The target was the bacterial copper chaperone CopZ.

Target sequence: MKSQIHLCQADIPTEILVFKTNLATKKRGKAAGHILNQNSSIVEWSIDMEDIDNVLRIVTSGNISEYQIIKMLRTNGFLCEILLD

Starting minibinder sequence: NPNSPAGRAAAAEMARRRARLIFHRRVAEFGIMVRKHRAGLLSLREIEEFLAMMREEFRDYAEEFAGQYRKLEEKIRELRRAQ

Computed backbone of the complex, before any changes:
Amino acid sequence: MKSQIHLCQADIPTEILVFKTNLATKKRGKAAGHILNQNSSIVEWSIDMEDIDNVLRIVTSGNISEYQIIKMLRTNGFLCEILLD
Amino acid sequence: NPNSPAGRAAAAEMARRRARLIFHRRVAEFGIMVRKHRAGLLSLREIEEFLAMMREEFRDYAEEFAGQYRKLEEKIRELRRAQ
């Protein structure tokens, strides 16, 4: 259900958002992915489950914020916060 | 004391964490380039060059990111076979 905005001559801005999560298993990753796939503003996502913070990378069309993604996942029982350096 | 062994270790850890955050952003950028390639908007060579630039940018952390690099390399091989 993910859509991609095809860029023409002028790139339409996309945003890359990176999160610390508890998506440490394929089961959790699939469940969270199902939720993420329901939002058309999310172009693409991927998870590094081997990372100590189970990093979730999200590419958006810019119509959804970090805060909205965090709330969406937390409401569904997942831990999610902005990955800080 | 930032010049003590403990201070240098703390600075190195902060640098590693920053590099790690930036690295994850580059992996997402790589994914965007793959999408553009599949749409006919950029070449596989451009993706290969981006990965080479990533390897240089993060050369001090090559072992830490080796697993992710193997996955990116696998994606390039997949794209090459599809041509």
């Amino acid at each position: 259900m993910k859509s991609q905005i095809h860029l023409c001559q002028a790139d339409i801005p996309t945003e890359i958002l990176v999160f610390k999560t508890n998506l440490a298993t394929k089961k959790r990753g699939k469940a969270a992915g199902h939720i993420l796939n329901q939002n058309s503003s999310i172009v693409e996502w991927s998870i590094d489950m081997e990372d100590i913070d189970n990093v979730l990378r999200i590419v958006t069309s810019g119509n959804i914020s970090e805060y909205q993604i965090i709330k969406m996942l937390r409401t569904n029982g997942f831990l999610c916060e902005i990955l800080l350096d | 004391n930032p010049n003590s062994p403990a201070g240098r270790a703390a600075a190195a850890e902060m640098a590693r964490r920053r590099a790690r955050l930036i690295f994850h952003r580059r992996v997402a950028e790589f994914g965007i380039m793959v999408r553009k390639h599949r749409a006919g908007l950029l070449s596989l060579r451009e993706i290969e060059e981006f990965l080479a630039m990533m390897r240089e940018e993060f050369r001090d952390y090559a072992e830490e990111f080796a697993g992710q690099y193997r996955k990116l390399e696998e994606k390039i091989r997949e794209l090459r076979r599809a041509q």

Every structure and every effect on binding described here came from computation, not experiment.

## Variant 1: L41A

For L41A, the model expected binding to hold. Neither leucine nor alanine at this binder loop position made steady contact with the target. The pose shifted and a few helix 1 contacts changed, but the starting design remained the baseline.

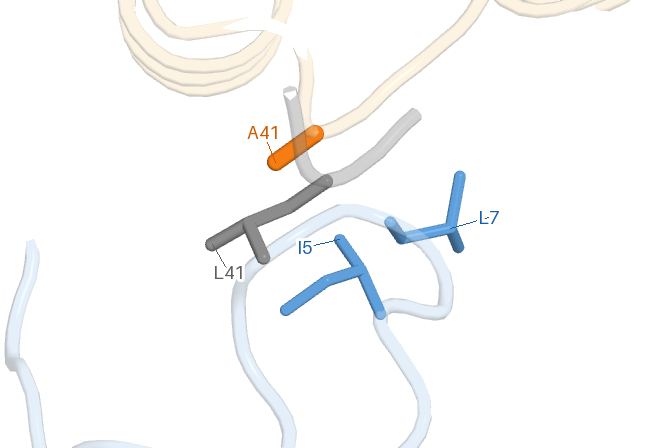
L41A with target Ile5 and Leu7; in close-ups, the old side chain is gray, the new one orange and target residues blue. Dashes in these pictures mark polar contacts in a single prediction; the discussion ignores those that don't recur across predictions.

## Variant 2: E29L+Q68K

For the binder carrying E29L+Q68K, predicted association was favored over the baseline. In helix 3, Gln68 had rested against target Asp48 and hydrogen-bonded to target Arg57, whereas Lys68 formed salt bridges with target Asp48 and Asp51. In helix 1, Leu29 kept the glutamate's contact with target Ile16. The new charge pairing offered a plausible explanation, though neither substitution was tested alone. Both were carried forward.

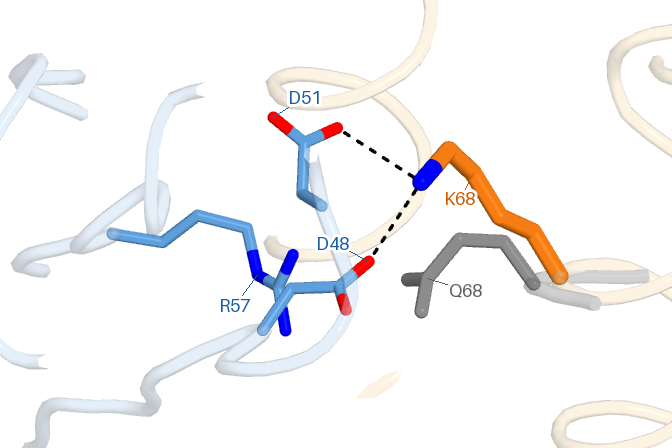
Q68K with target Asp48, Asp51 and Arg57.

## Variant 3: R20N+K71R

Where R20N+K71R was made, predicted affinity fell sharply, and the pair was discarded. Binder Arg20 in helix 1 had paired with target Asp51 and Asp53, and binder Lys71 in helix 3 with target Glu50. No reliable pose emerged. Neutral asparagine cannot form salt bridges, which made R20N the likelier cause.

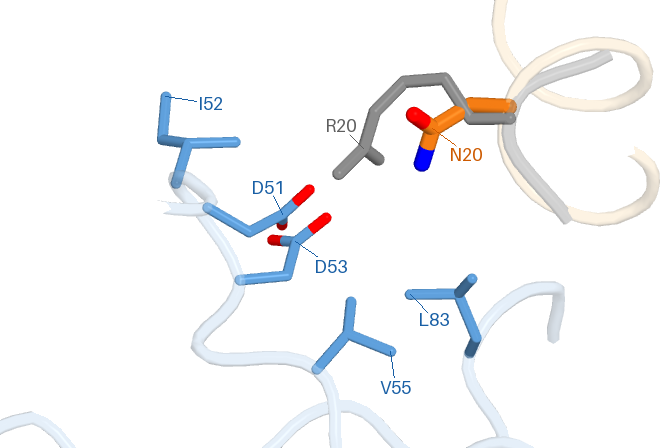
R20N overlaid on the baseline pose, with target Asp51 and Asp53.

## Variant 4: R25I

In terms of modelled binding, R25I was an improvement, and it joined the baseline. Arg25 in helix 1 had only grazed target Ile16 and Val18, while Ile25 settled against Ile16. A branched hydrocarbon may have suited this nonpolar strand surface better than a flexible, charged side chain.

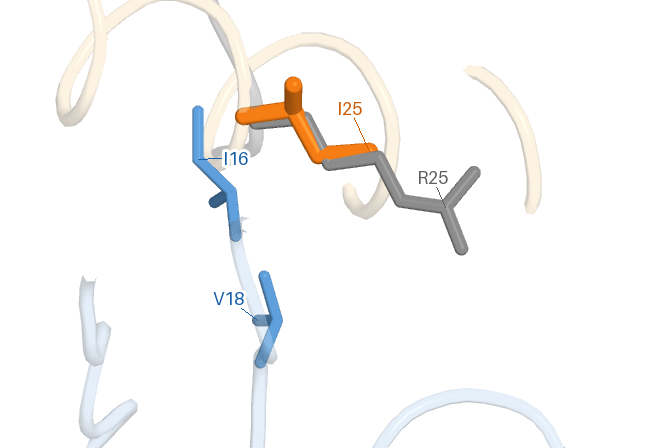
R25I with target Ile16 and Val18.

## Variant 5: R18K+E64L

When R18K+E64L went into the binder, predicted affinity held, and the baseline stood. Lys18 in helix 1 brushed target Leu84 just as arginine had, and position 64 in helix 3 made no lasting contact with either side chain.

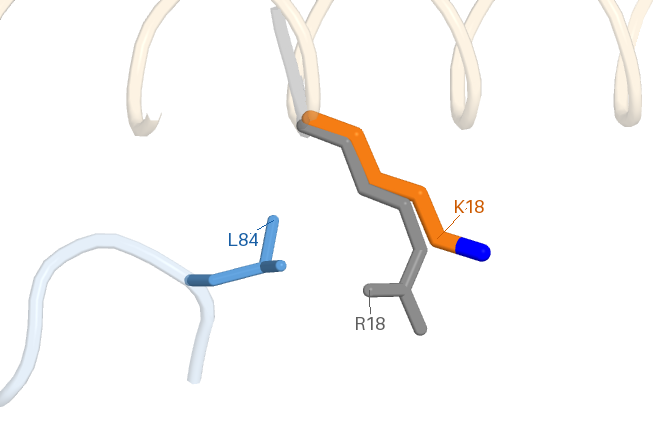
R18K with target Leu84, the baseline binder overlaid on the new pose.

## Variant 6: R18D+A28I

Owing to R18D+A28I, the modelled complex weakened greatly, and neither substitution was kept. Ala28 in helix 1 had nestled against target Ile16 and Arg57, where isoleucine may have been too bulky. Reversing the charge at binder position 18, near the target's acidic end, could also have hurt. Without a dependable pose, both explanations remained guesses.

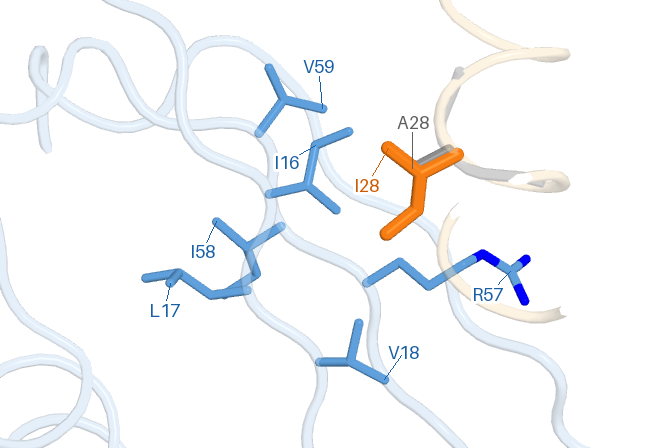
A28I overlaid on the baseline pose, with target Ile16, Val18, Arg57 and Val59.

## Variant 7: R17F+R18K

For R17F+R18K, the model expected binding to fall steeply, so the baseline stayed. Arg17 in helix 1 had leaned on target Leu84, but the variant could not be placed with confidence. Because R18K had been tolerated in variant 5, suspicion fell on the phenylalanine.

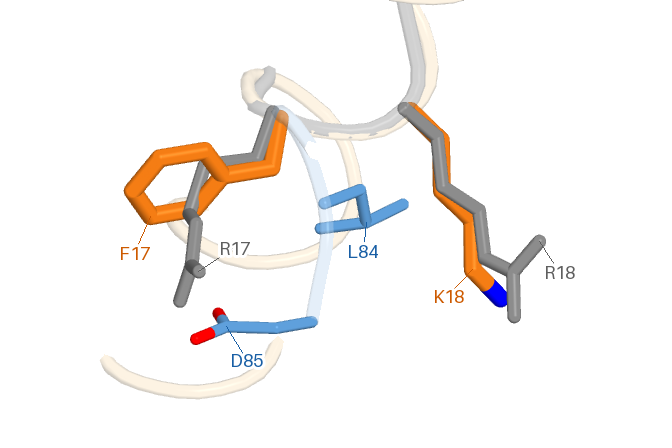
R17F+R18K overlaid on the baseline pose, with target Leu84 and Asp85.

## Variant 8: M14F+H24I

For the binder carrying M14F+H24I, computed association was strongly disfavored, and both helix 1 substitutions were dropped. Met14 had scarcely reached target Leu84. His24, however, had contacted target Val18, Asp48, Val55 and Arg57 while hydrogen-bonding to Asp51 and Arg57. An isoleucine side chain cannot make those bonds, which probably mattered, although there was no trustworthy pose to inspect.

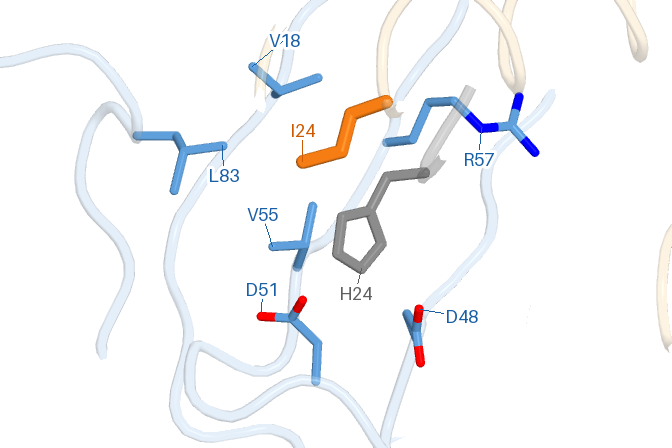
H24I with target Val18, Asp48, Asp51, Val55 and Arg57.

## Variant 9: L21A+K68M

Where L21A+K68M was made, predicted affinity dropped far below the baseline, which was retained. Leu21 in helix 1 had covered target Val18, Leu83 and Leu84; alanine kept only Leu83 and picked up target Met1. Uncharged Met68 lost the lysine's salt bridges and merely skimmed target Asp48 and Arg57. Reduced nonpolar burial, lost charge pairing or both could have been responsible.

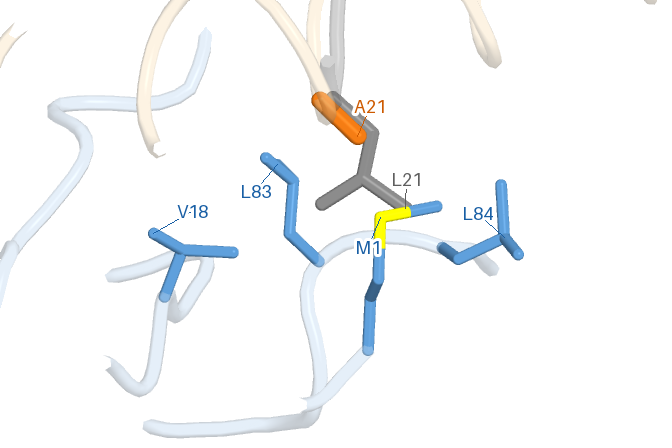
L21A with target Met1, Val18, Leu83 and Leu84.

## Variant 10: H24Y+I32M

In terms of predicted binding, H24Y+I32M was a large step backward and was not adopted. No convincing pose was found. Tyrosine may have been too large to reproduce the hydrogen bonds of binder His24, while methionine may have disturbed the fit of Ile32, further along helix 1, against target Val59.

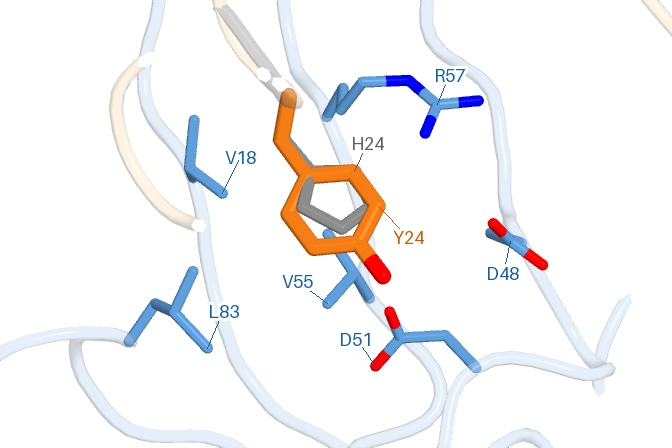
H24Y overlaid on the baseline pose, with target Asp48, Asp51, Val55 and Arg57.

## Variant 11: R18K+R77E

When R18K+R77E went into the binder, computed affinity rose, and this became the baseline. The contacts did not explain the gain: position 18 still only brushed target Leu84, and position 77 in helix 3 had no steady partner on the target before or after.

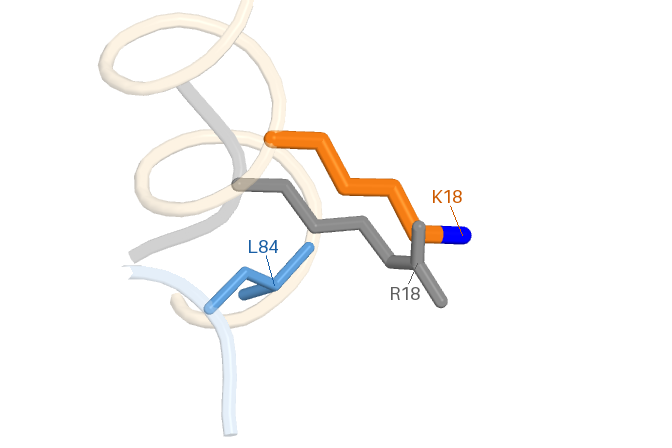
R18K with target Leu84.

## Variant 12: L29P

Owing to L29P, the predicted complex weakened, and leucine was retained. Pro29 met target Ile5 and Leu7 instead of Ile16, and among other shifts, binder Leu21 lost target Val18 and Leu84. Proline lacks the backbone hydrogen-bond donor that a helix uses, so it may have distorted helix 1.

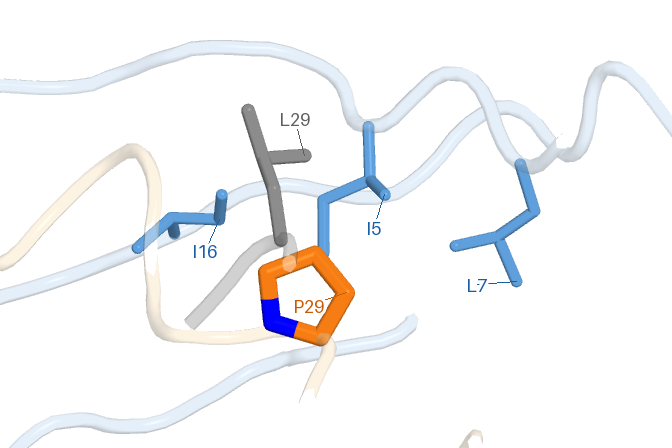
L29P with target Ile5, Leu7 and Ile16.

## Variant 13: I25R+L29E

For I25R+L29E, the model expected binding to hold, leaving the baseline unchanged. Both restored starting residues lay against target Ile16, as the nonpolar ones had, presumably through their hydrocarbon stems. The advantage of isoleucine in variant 4 therefore seemed to depend on the surrounding sequence.

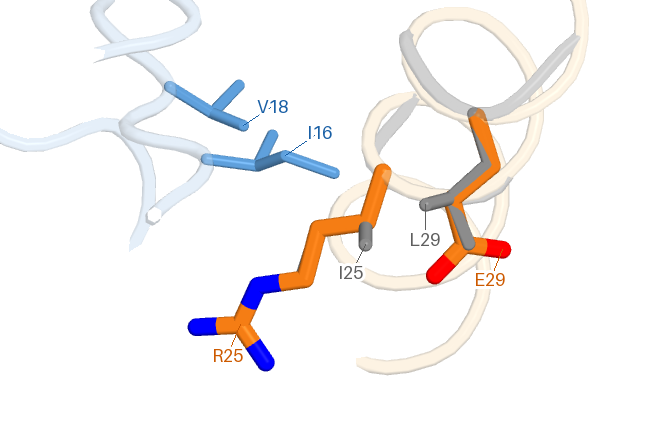
I25R+L29E with target Ile16 and Val18, the baseline binder overlaid on the new pose.

## Variant 14: R20H+G31K

For the binder carrying R20H+G31K, modelled association was heavily disfavored, and the pair was rejected. His20 hydrogen-bonded to target Asp51 and touched Asp53 and Leu83, but the arginine's salt bridges were gone. Also in helix 1, Gly31 had lightly touched target Glu44; Lys31 met target Ser46 and brought positive charge near target Arg57. Lost attraction and added repulsion may both have contributed.

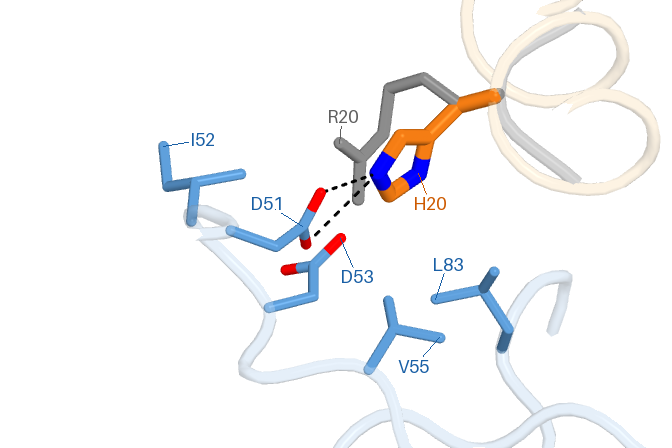
R20H with target Asp51, Asp53 and Leu83.

## Variant 15: R17F

Where R17F was made alone, predicted affinity plunged, and arginine stayed. Phe17 failed to keep the contact with target Leu84, and binder Leu21 lost that neighbor too. This supported the suspicion from variant 7: a nearby leucine was no guarantee that a nonpolar ring would fit.

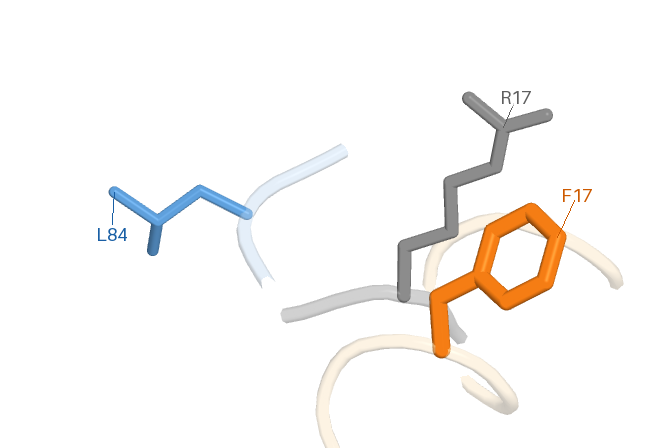
R17F with target Leu84.

## Variant 16: A28L+K36H

In terms of computed binding, A28L+K36H was a major setback, and the baseline stood. No pose could be trusted. Lys36 in helix 1 had hardly touched target Ala10 and Asp11, so crowding of target Ile16 and Arg57 by Leu28 seemed the likelier cause, echoing variant 6.

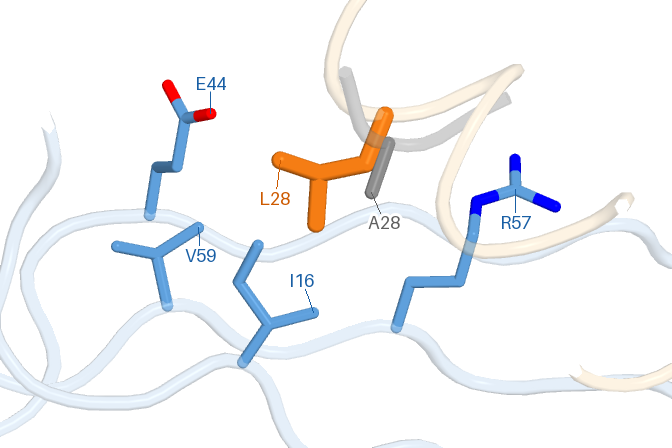
A28L with target Ile16, Glu44, Arg57 and Val59.

## Variant 17: A12R+L29E

When A12R+L29E went into the binder, expected affinity held, and neither substitution was carried forward. Position 12 in helix 1 made no stable target contact either way. Glu29 again preserved the contact with target Ile16, suggesting that Q68K had mattered more than L29's hydrophobicity in variant 2.

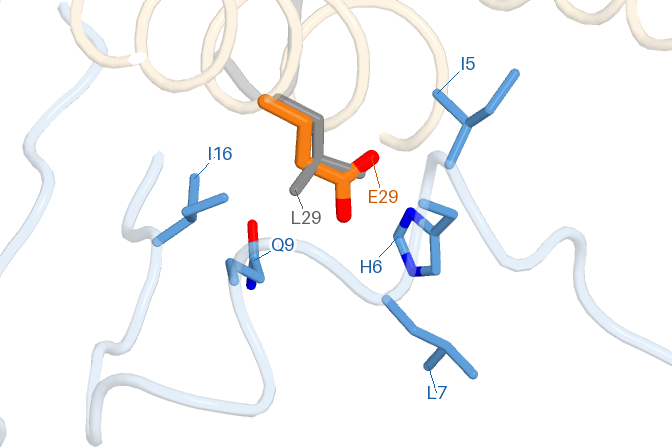
L29E with target Ile5, Leu7 and Ile16.

## The final design

The overall best was variant 11, carrying R18K+R25I+E29L+Q68K+R77E. It was predicted to bind far better than the starting design, with a confidently modelled interface.

Final sequence: NPNSPAGRAAAAEMARRKARLIFHIRVALFGIMVRKHRAGLLSLREIEEFLAMMREEFRDYAEEFAGKYRKLEEKIEELRRAQ

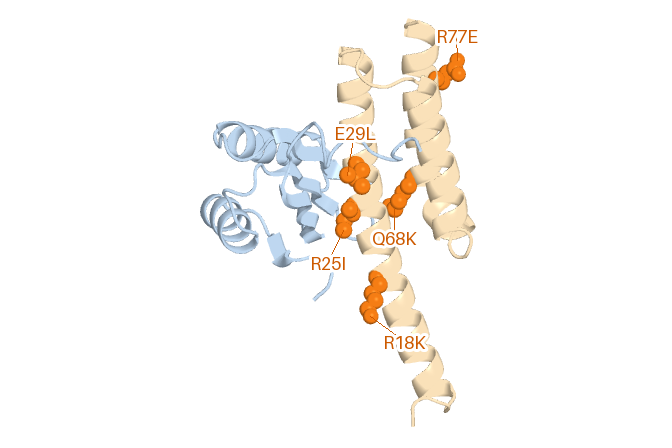
The final complex, with the target pale blue, the binder pale orange and side chains that differ from the start as orange spheres.

The predictions favored a helix laid across the target's strands, with positive side chains facing its acidic residues. Binder Arg20 paired with target Asp51 and Asp53, and binder Arg35 with target Glu44. From helix 3, Lys68 paired with target Asp48 and Asp51, and Lys71 with target Glu50. Binder His24 supplied a compact ring that hydrogen-bonded to target Asp51 and Arg57.

For the target's nonpolar surface, the favored binder offered aliphatic side chains at positions 21, 25 and 32, a small alanine at 28 and arginine at 17. Position 29 accepted leucine or glutamate, and arginine at 25 was tolerated alongside that glutamate.

The clearest things to avoid in the binder were phenylalanine at 17 and proline at 29. Evidence from paired substitutions also argued against enlarging Ala28, replacing His24, shrinking Leu21, removing the charge at 20 or 68, and placing lysine at 31 beside target Arg57.